Fitting an antibody to the helical face of a bacterial alkylhydroperoxidase

The surface we are covering belongs to a bacterial alkylhydroperoxidase. It runs along the first helix, where acidic side chains sit among basic and hydrophobic ones, and spills onto the chain's N-terminal tip and neighboring helices. Our binder is an antibody Fv.

Here is the target: MTDISRLHDELVDRVLGSGGTAPLPMRRAAYEATGLDEPLQSLVDKVARHADLVSDGDFDAARAQGLSEDQIFEIVVCAAIGQADREYTGALAALAAATGETGGSR

And here is the starting design: VH: EVQLVESGGGLVQPGGSLKLSCAASGFSITIANIHWVRQASGKGLEWVGRIQAMRHNYATAYAASMRGRLTISRDDSKNTAFLQMNSLKSDDTAMYYCVIRLLIDDVQWGQGTLVTVSS VL: DIVMTQSPLSLSVTPGEPASISCRSSQSLLYSNGKTYLEWYLQKPGQSPQPLIYLASKRFSGVPDRFSGSGSGTDFTLKIIRVEAEDAGTYYCMQDLDDVSTFGQGTRLEIK

Modelled complex:
């Protein structure tokens, strides 16, 4: 386990582990960017791919569903980290294709 | 219901090949690092190898005794991991367990699948 | 590879009495993040191994608090305060510090 890999696991443990206030299935769905009910699915989609479009209305809608500020913060963080992980993995795949490297560890 | 079920074990001749499966239900393996562990009858546990989650670009590692004969893979869309074993020897006879580490504090073992290599 | 050595390899304990199992690693399991990557597992007769302890001293969810792990560096101990009949089985320590994980050889606990 490399230093960077272990730090990454600690981050994931922190955001997706049992210590959060938002429900575990909700935080994991936010990380995956799928499987959330509206309005949370729309909020998470924006955080992941259209962060400049996030508005006070998105947060108002989440609060109207009964979520606390801490729970909404946790959902947003999980969504952001999930998207960062997908972008990083996608970049490695694009680099391998551009350099002619195929047949990775899958 | 949360389950982890290995399959694909059986009787194989020395020099043969087998592909074991580890199917998860009731949870997603996307964030998990997945290990294979074996146990010969009456013996201790032996770590065989692992494949890391997508965030680690599916990196693999193998026990020195198994290097070159094994390939661990996964298909997250099927919620399944695999262990391809080649050039099997009689001392590969063991129960093979799939071990899922979702998080540092969340580890689950399957019930195992028996591989018998008859010489 | 990191070698994990357990002692004793077998012990027999009267119900209600304490038990203590030692594990030694060939190198320190303390990582630069301040965490010690040592785990304990129990394999009851006829069953798959089940997790007991992670990070040397933390109990997995559902593990009774009669189980406790301690130690640092290279020397580790699993203690059972009051052994129960259901605690019978083989106990394994495992290191998860390196890319290659390794198990101790196991300690068989029998209940008198």
């Amino acid at each position: 386990m490399t230093d960077i890999s272990r730090l990454h696991d600690e981050l994931v443990d922190r955001v997706l582990g049992s210590g959060g206030t938002a429900p575990l299935p909700m935080r994991r769905a936010a990380y995956e960017a799928t499987g959330l009910d509206e309005p949370l699915q729309s909020l998470v989609d924006k955080v992941a791919r259209h962060a400049d479009l996030v508005s006070d209305g998105d947060f108002d809608a989440a609060r109207a569903q009964g979520l606390s500020e801490d729970q909404i913060f946790e959902i947003v963080v999980c969504a952001a980290i999930g998207q960062a992980d997908r972008e990083y993995t996608g970049a490695l795949a694009a680099l391998a294709a551009a350099t002619g490297e195929t047949g990775g560890s899958r | 219901e949360v389950q982890l079920v290995e399959s694909g074990g059986g009787l194989v001749q020395p020099g043969g090949s087998l592909k074991l499966s580890c199917a998860a239900s009731g949870f997603s393996i996307t964030i998990a690092n997945i290990h294979w562990v074996r146990q010969a009858s009456g013996k201790g546990l032996e770590w065989v190898g692992r494949i890391q989650a997508m965030r680690h670009n599916y990196a693999t590692a193998y026990a020195a005794s198994m290097r070159g004969r094994l390939t661990i893979s996964r298909d997250d869309s099927k919620n399944t991991a695999f262990l391809q074993m080649n050039s099997l020897k009689s001392d590969d006879t063991a129960m093979y367990y799939c071990v899922i580490r979702l998080l540092i504090d969340d580890v689950q073992w399957g019930q195992g699948t028996l591989v018998t290599v008859s010489s | 590879d990191i070698v994990m050595t357990q002692s004793p390899l077998s012990l027999s304990v009267t119900p209600g009495e304490p038990a203590s199992i030692s594990c030694r690693s060939s190198q320190s399991l303390l990582y630069s993040n301040g965490k010690t990557y040592l785990e304990w597992y129990l394999q009851k007769p006829g069953q798959s191994p089940q997790p007991l302890i992670y990070l040397a001293s933390k109990r997995f969810s559902g593990v009774p608090d009669r189980f406790s792990g301690s130690g640092s560096g290279t020397d580790f101990t699993l203690k059972i305060i009051r052994v129960e009949a259901e605690d019978a089985g083989t106990y394994y320590c495992m290191q998860d510090l390196d890319d290659v994980s390794t198990f101790g050889q196991g300690t068989r606990l029998e209940i008198k």

The structures and binding effects that follow are all computed, and however believable, none has been measured. H: and L: mark heavy- and light-chain residues, numbered sequentially along each chain, while target residues have no prefix. We compare each variant with the reference, the best design so far.

We begin with H:Q52S+H:D106E. H:Q52, in CDR-H2, only grazes M1, and H:D106, in CDR-H3, hardly reaches R28. The pair is predicted to strengthen binding and becomes the reference. The serine makes no lasting contact, but the glutamate forms a salt bridge with R28. Its extra methylene probably supplies the reach, although we cannot separate the two changes.

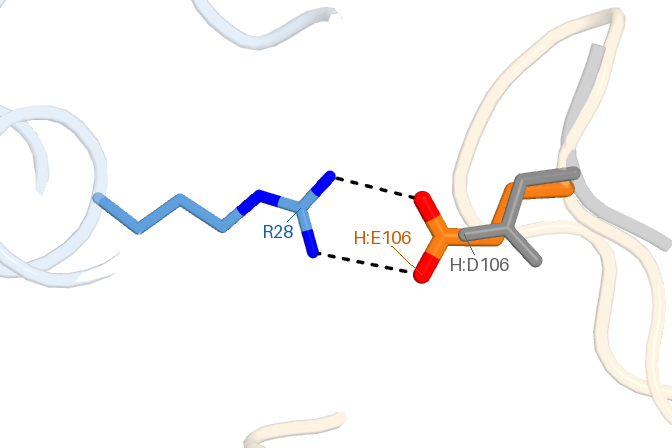
H:D106E beside target R28, with the old side chain gray, the new one orange and the target's residues blue. In every panel, a dashed line is a polar contact in that particular model; the text follows the consensus of the predictions, so the two can differ.

Next comes L:S32P+L:L97V. L:S32, in CDR-L1, brushes D3, and L:L97, in CDR-L3, has a backbone hydrogen bond to R6. The ranking is essentially unchanged, so the reference stays. Proline has no stable contact, while valine keeps the bond, as we might expect when the main chain makes it.

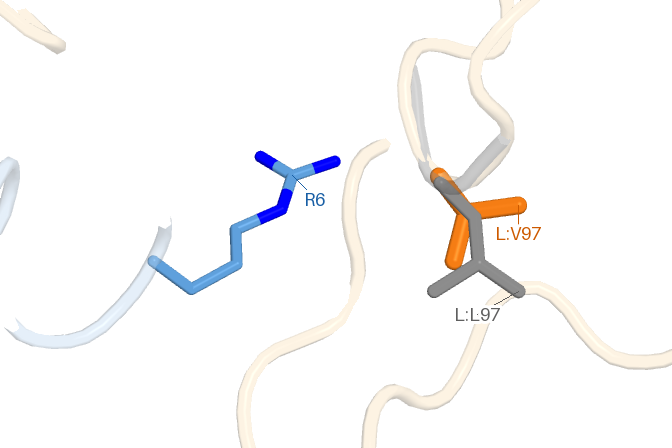
L:L97V with target R6.

Now take H:N57D+L:D96N. H:N57, in CDR-H2, rests against L92, and L:D96, in CDR-L3, has another backbone bond to R6. This variant ranks worse. Both contacts survive, so they do not explain the result. Charge might, since we have put a carboxylate against a leucine and removed one near an arginine.

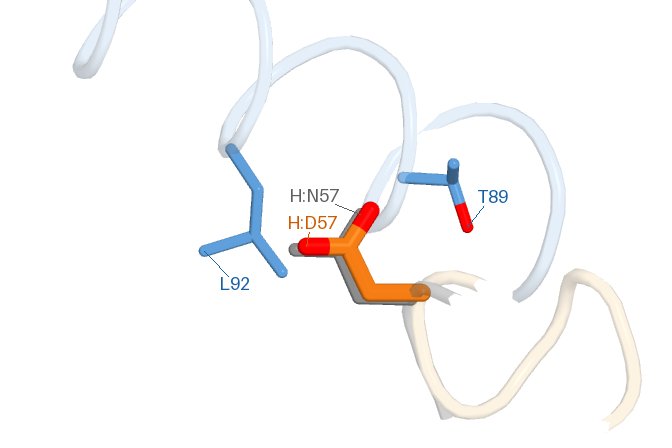
H:N57D with target T89 and L92.

In H:L103N+L:Y31L, we change a CDR-H3 leucine lying on V12, D13 and L16, and a CDR-L1 tyrosine that lies against D3 and R6 and hydrogen-bonds to D3's side chain and backbone. The result is a large predicted loss. Asparagine bonds to the backbone of D13 and L16 but gives up the packing on V12 and L16. The new leucine retains only R6, and L:D99 loses its bond to the M1 backbone. Either the uncovered hydrophobic patch or the lost polar contacts could be responsible.

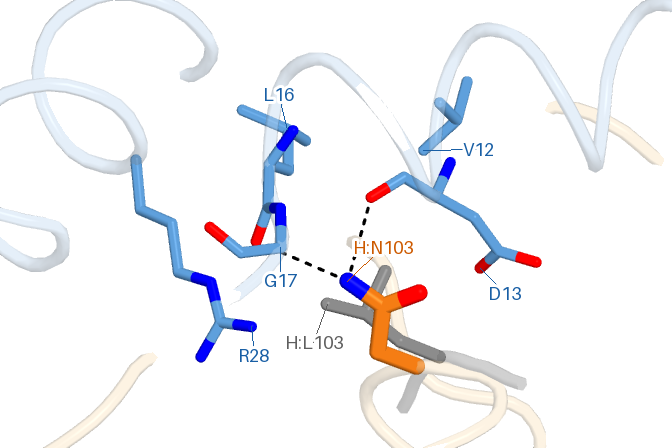
H:L103N with target V12, D13, L16, G17 and R28.

What about H:N33Y alone? This CDR-H1 asparagine scarcely meets D9. The variant scores above the reference, and we carry it forward. Tyrosine packs against M1 and D9 and hydrogen-bonds to D9, so it seems to span a gap that the shorter side chain leaves open.

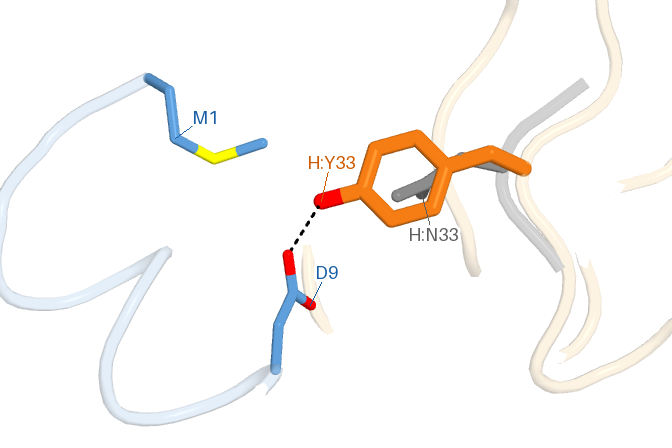
H:N33Y with target M1 and D9.

H:I104R changes a CDR-H3 residue that leans on D13 and bonds to it through the backbone. The predicted effect is neutral, and we keep isoleucine. Arginine preserves the backbone bond but gains no salt bridge, and it comes close to the like charge of R6. That may offset any attraction to this acidic helix.

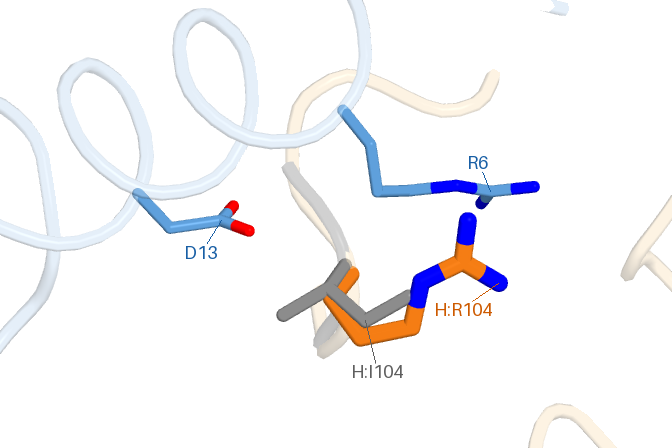
H:I104R with target R6 and D13.

With L:K35V, we replace a CDR-L1 lysine that forms a salt bridge with E10. The variant ranks about level, leaving the reference in place. Valine makes no persistent contact, so the bridge apparently contributes little, perhaps because water competes well for both charges.

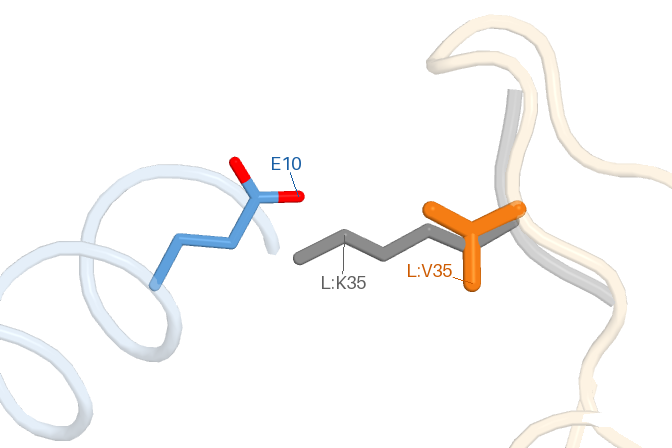
L:K35V with target E10.

Consider H:Y33W+L:D99E. The tyrosine sits against M1 and D9, bonding to the latter, and the CDR-L3 aspartate bonds to the M1 backbone. Together the changes are predicted to weaken binding. Tryptophan keeps M1 and the hydrogen bond but no longer packs on D9, and glutamate loses steady contact altogether. Either larger side chain may fit poorly here.

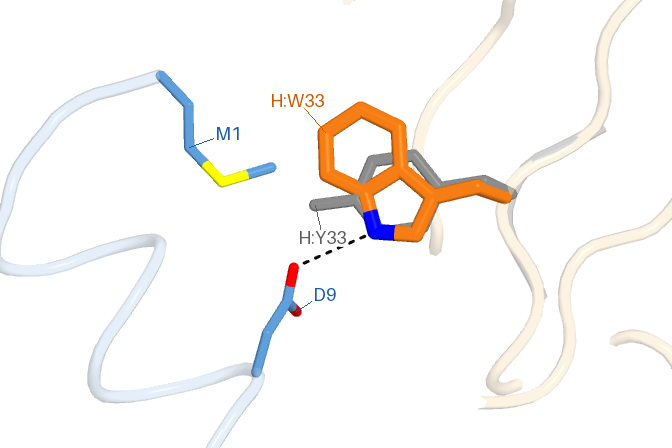
H:Y33W with target M1 and D9.

H:R55E+H:H56R changes two neighbors in CDR-H2. H:R55 lies across H8, V12 and D85 and forms a salt bridge with D9, while H:H56 touches S5, H8 and D9 and hydrogen-bonds to D9. The variant scores far below the reference, and the antibody is modelled in a different pose. There, glutamate pairs with R14 and contacts L11 and V15, while the new arginine skims R14, G19, G20 and F73. A negative charge between D9 and D85 plausibly makes the original pose unfavorable, though the histidine is gone too.

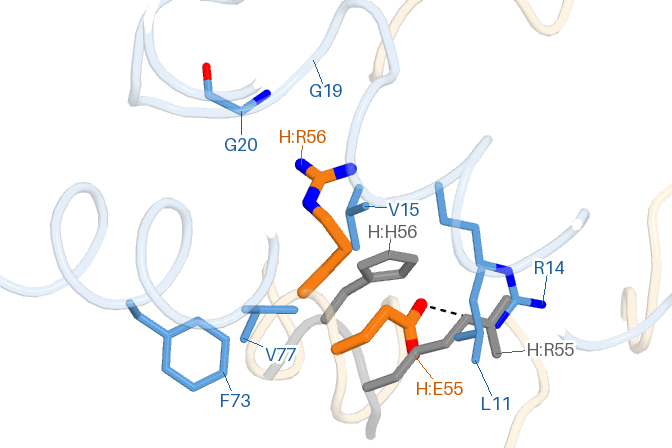
H:R55E+H:H56R, with the old binder laid onto the new pose, near target L11, R14, V15, G19, G20, F73 and V77.

We turn to H:S28K+L:Y31H. The CDR-H1 serine hydrogen-bonds to E32, and the tyrosine still has its bonds to D3 and its packing on D3 and R6. This is a predicted gain and our new reference. Lysine lies against E32, where its charge may help even without a salt bridge. Histidine keeps both packing partners and trades the D3 bonds for one to the M1 backbone, while H:H56 stops packing on D9. A polar ring may suit this spot better than leucine, but neither change can take the credit alone.

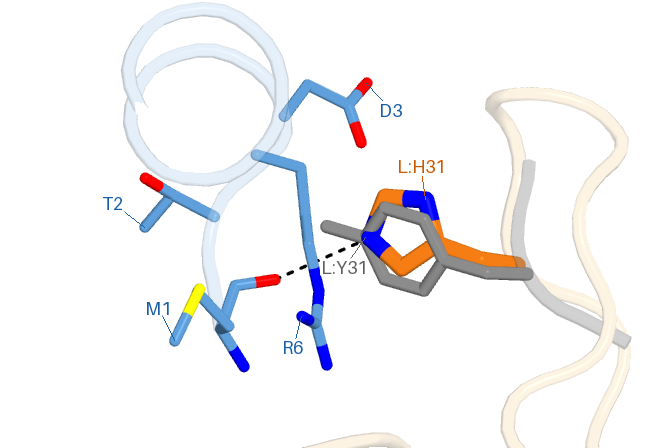
L:Y31H with target M1, T2, D3 and R6.

Now H:H56Y, where the histidine contacts S5 and H8 and hydrogen-bonds to D9. The predicted effect is negative. Tyrosine keeps those contacts, adds bonds to the backbone of S5 and D9, and packs on D9 and R106. However, H:Y33 and L:H31 both let go of M1. The bigger ring may disturb the fit around the N-terminus, so a richer set of contacts need not mean a better design.

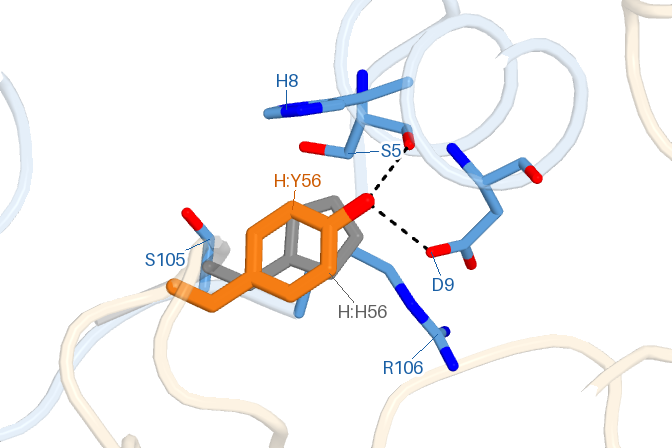
H:H56Y with target S5, H8, D9, S105 and R106.

In H:L103V+H:I104V, the leucine starts against V12 and D13, and the isoleucine against D13, with its backbone bond. We see no appreciable change in rank, and the reference stands. The valines keep all these contacts, suggesting that smaller hydrophobic side chains suffice. L:H31 loses its M1 bond here too, so that bond alone seems dispensable.

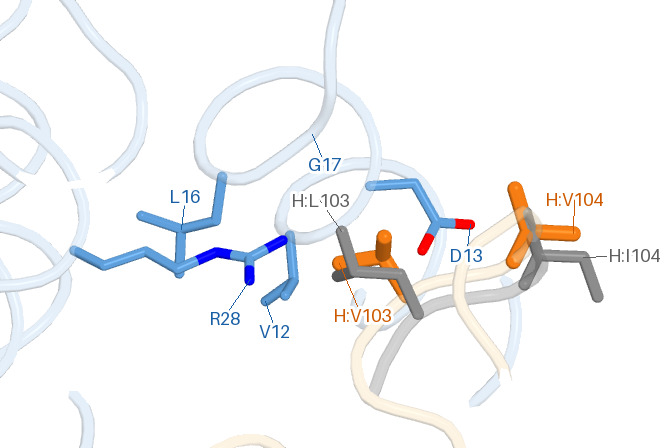
H:L103V+H:I104V with target V12, D13, L16, G17 and R28.

H:R55N+L:D96N revisits the arginine that bridges to D9 and covers H8, V12 and D85, along with the aspartate whose backbone bonds to R6. It ranks far worse. H:N55 hydrogen-bonds to H8 and D85 but loses both V12 and the salt bridge, while L:N96 keeps its bond. Both variants that remove H:R55 suffer large predicted losses, which points to the arginine. Still, L:D96N also appears in two losing variants and may share the blame.

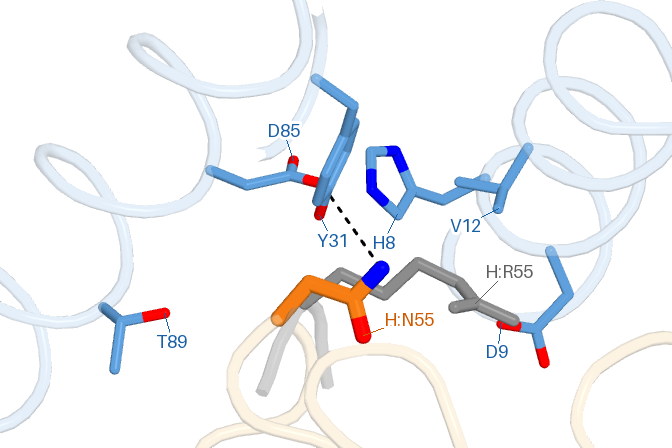
H:R55N with target H8, D9, V12, Y31, D85 and T89.

For H:K28R+H:Y58F, the lysine rests on E32, and the CDR-H2 tyrosine makes only glancing contact with T89. The variant scores about the same and is not kept. Both replacements repeat those contacts, so either basic residue seems acceptable beside E32, and the hydroxyl appears to add little.

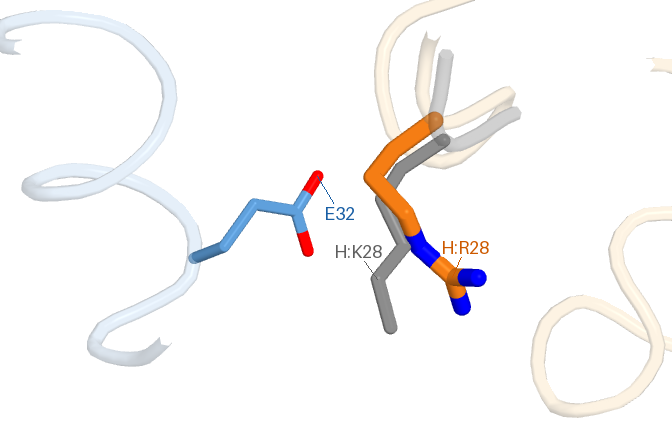
H:K28R with target E32.

Then there is H:H56G+H:L102M. The histidine sits on S5 and H8 with its bond to D9, and the CDR-H3 leucine is just within reach of R28. Binding is predicted to weaken sharply. Methionine remains as marginal as leucine, whereas glycine has no sustained contact. H:Y33 also loses its packing on D9, and H:K28 and H:T30 lose theirs on E32. Removing the histidine is the likelier cause, since it empties a contact site and may loosen the loop.

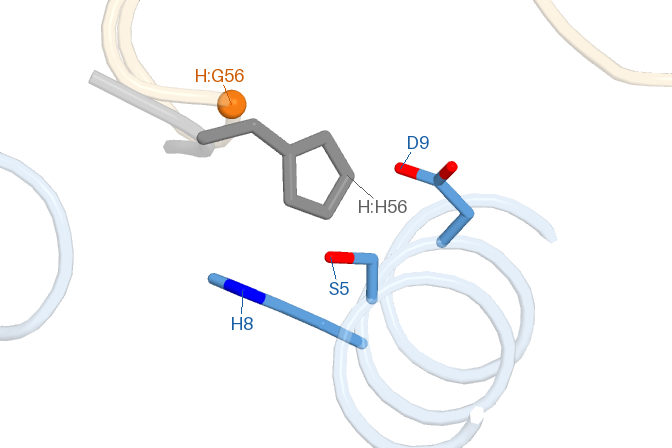
H:H56G with target S5, H8 and D9.

The best design overall therefore carries H:S28K+H:N33Y+H:Q52S+H:D106E+L:Y31H. It ranks far better than the start, and its interface is predicted with confidence.

Here is its sequence: VH: EVQLVESGGGLVQPGGSLKLSCAASGFKITIAYIHWVRQASGKGLEWVGRISAMRHNYATAYAASMRGRLTISRDDSKNTAFLQMNSLKSDDTAMYYCVIRLLIDEVQWGQGTLVTVSS VL: DIVMTQSPLSLSVTPGEPASISCRSSQSLLHSNGKTYLEWYLQKPGQSPQPLIYLASKRFSGVPDRFSGSGSGTDFTLKIIRVEAEDAGTYYCMQDLDDVSTFGQGTRLEIK

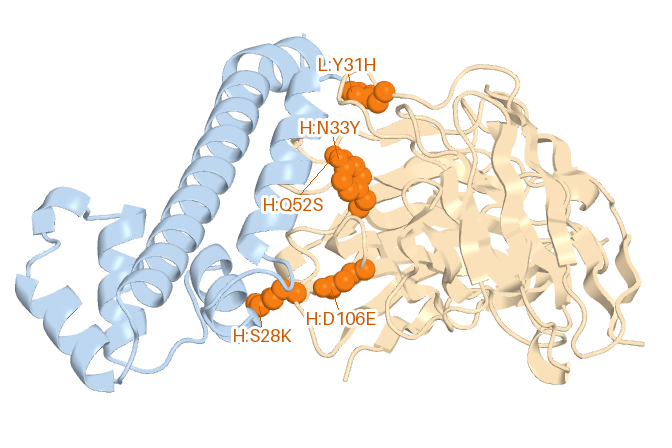
The final complex, with the target pale blue, the binder pale orange and the changed side chains as orange spheres.

So what does this target want? The predictions favor surrounding D9 with a tyrosine at H:33, a long, positive arginine at H:55 and a histidine at H:56. They favor a hydrophobic side chain at H:103 against V12, where leucine or valine serves. With less certainty, because these changes come in pairs, they favor glutamate at H:106 for R28, a basic residue at H:28 beside E32 and histidine at L:31 over D3 and R6. H:I31 on L16 and Y31, and H:M54 on D85, R86 and T89, also line the interface but remain untested.

There is latitude at H:104 and L:97, which bond through the backbone, and at L:35. The predictions argue against an acidic or short side chain at H:55 and against enlarging or removing the ring at H:56. More tentatively, they discourage a polar residue at H:103, leucine at L:31, extra bulk at H:33 or L:99, and adding a negative charge at H:57 or taking one from L:96.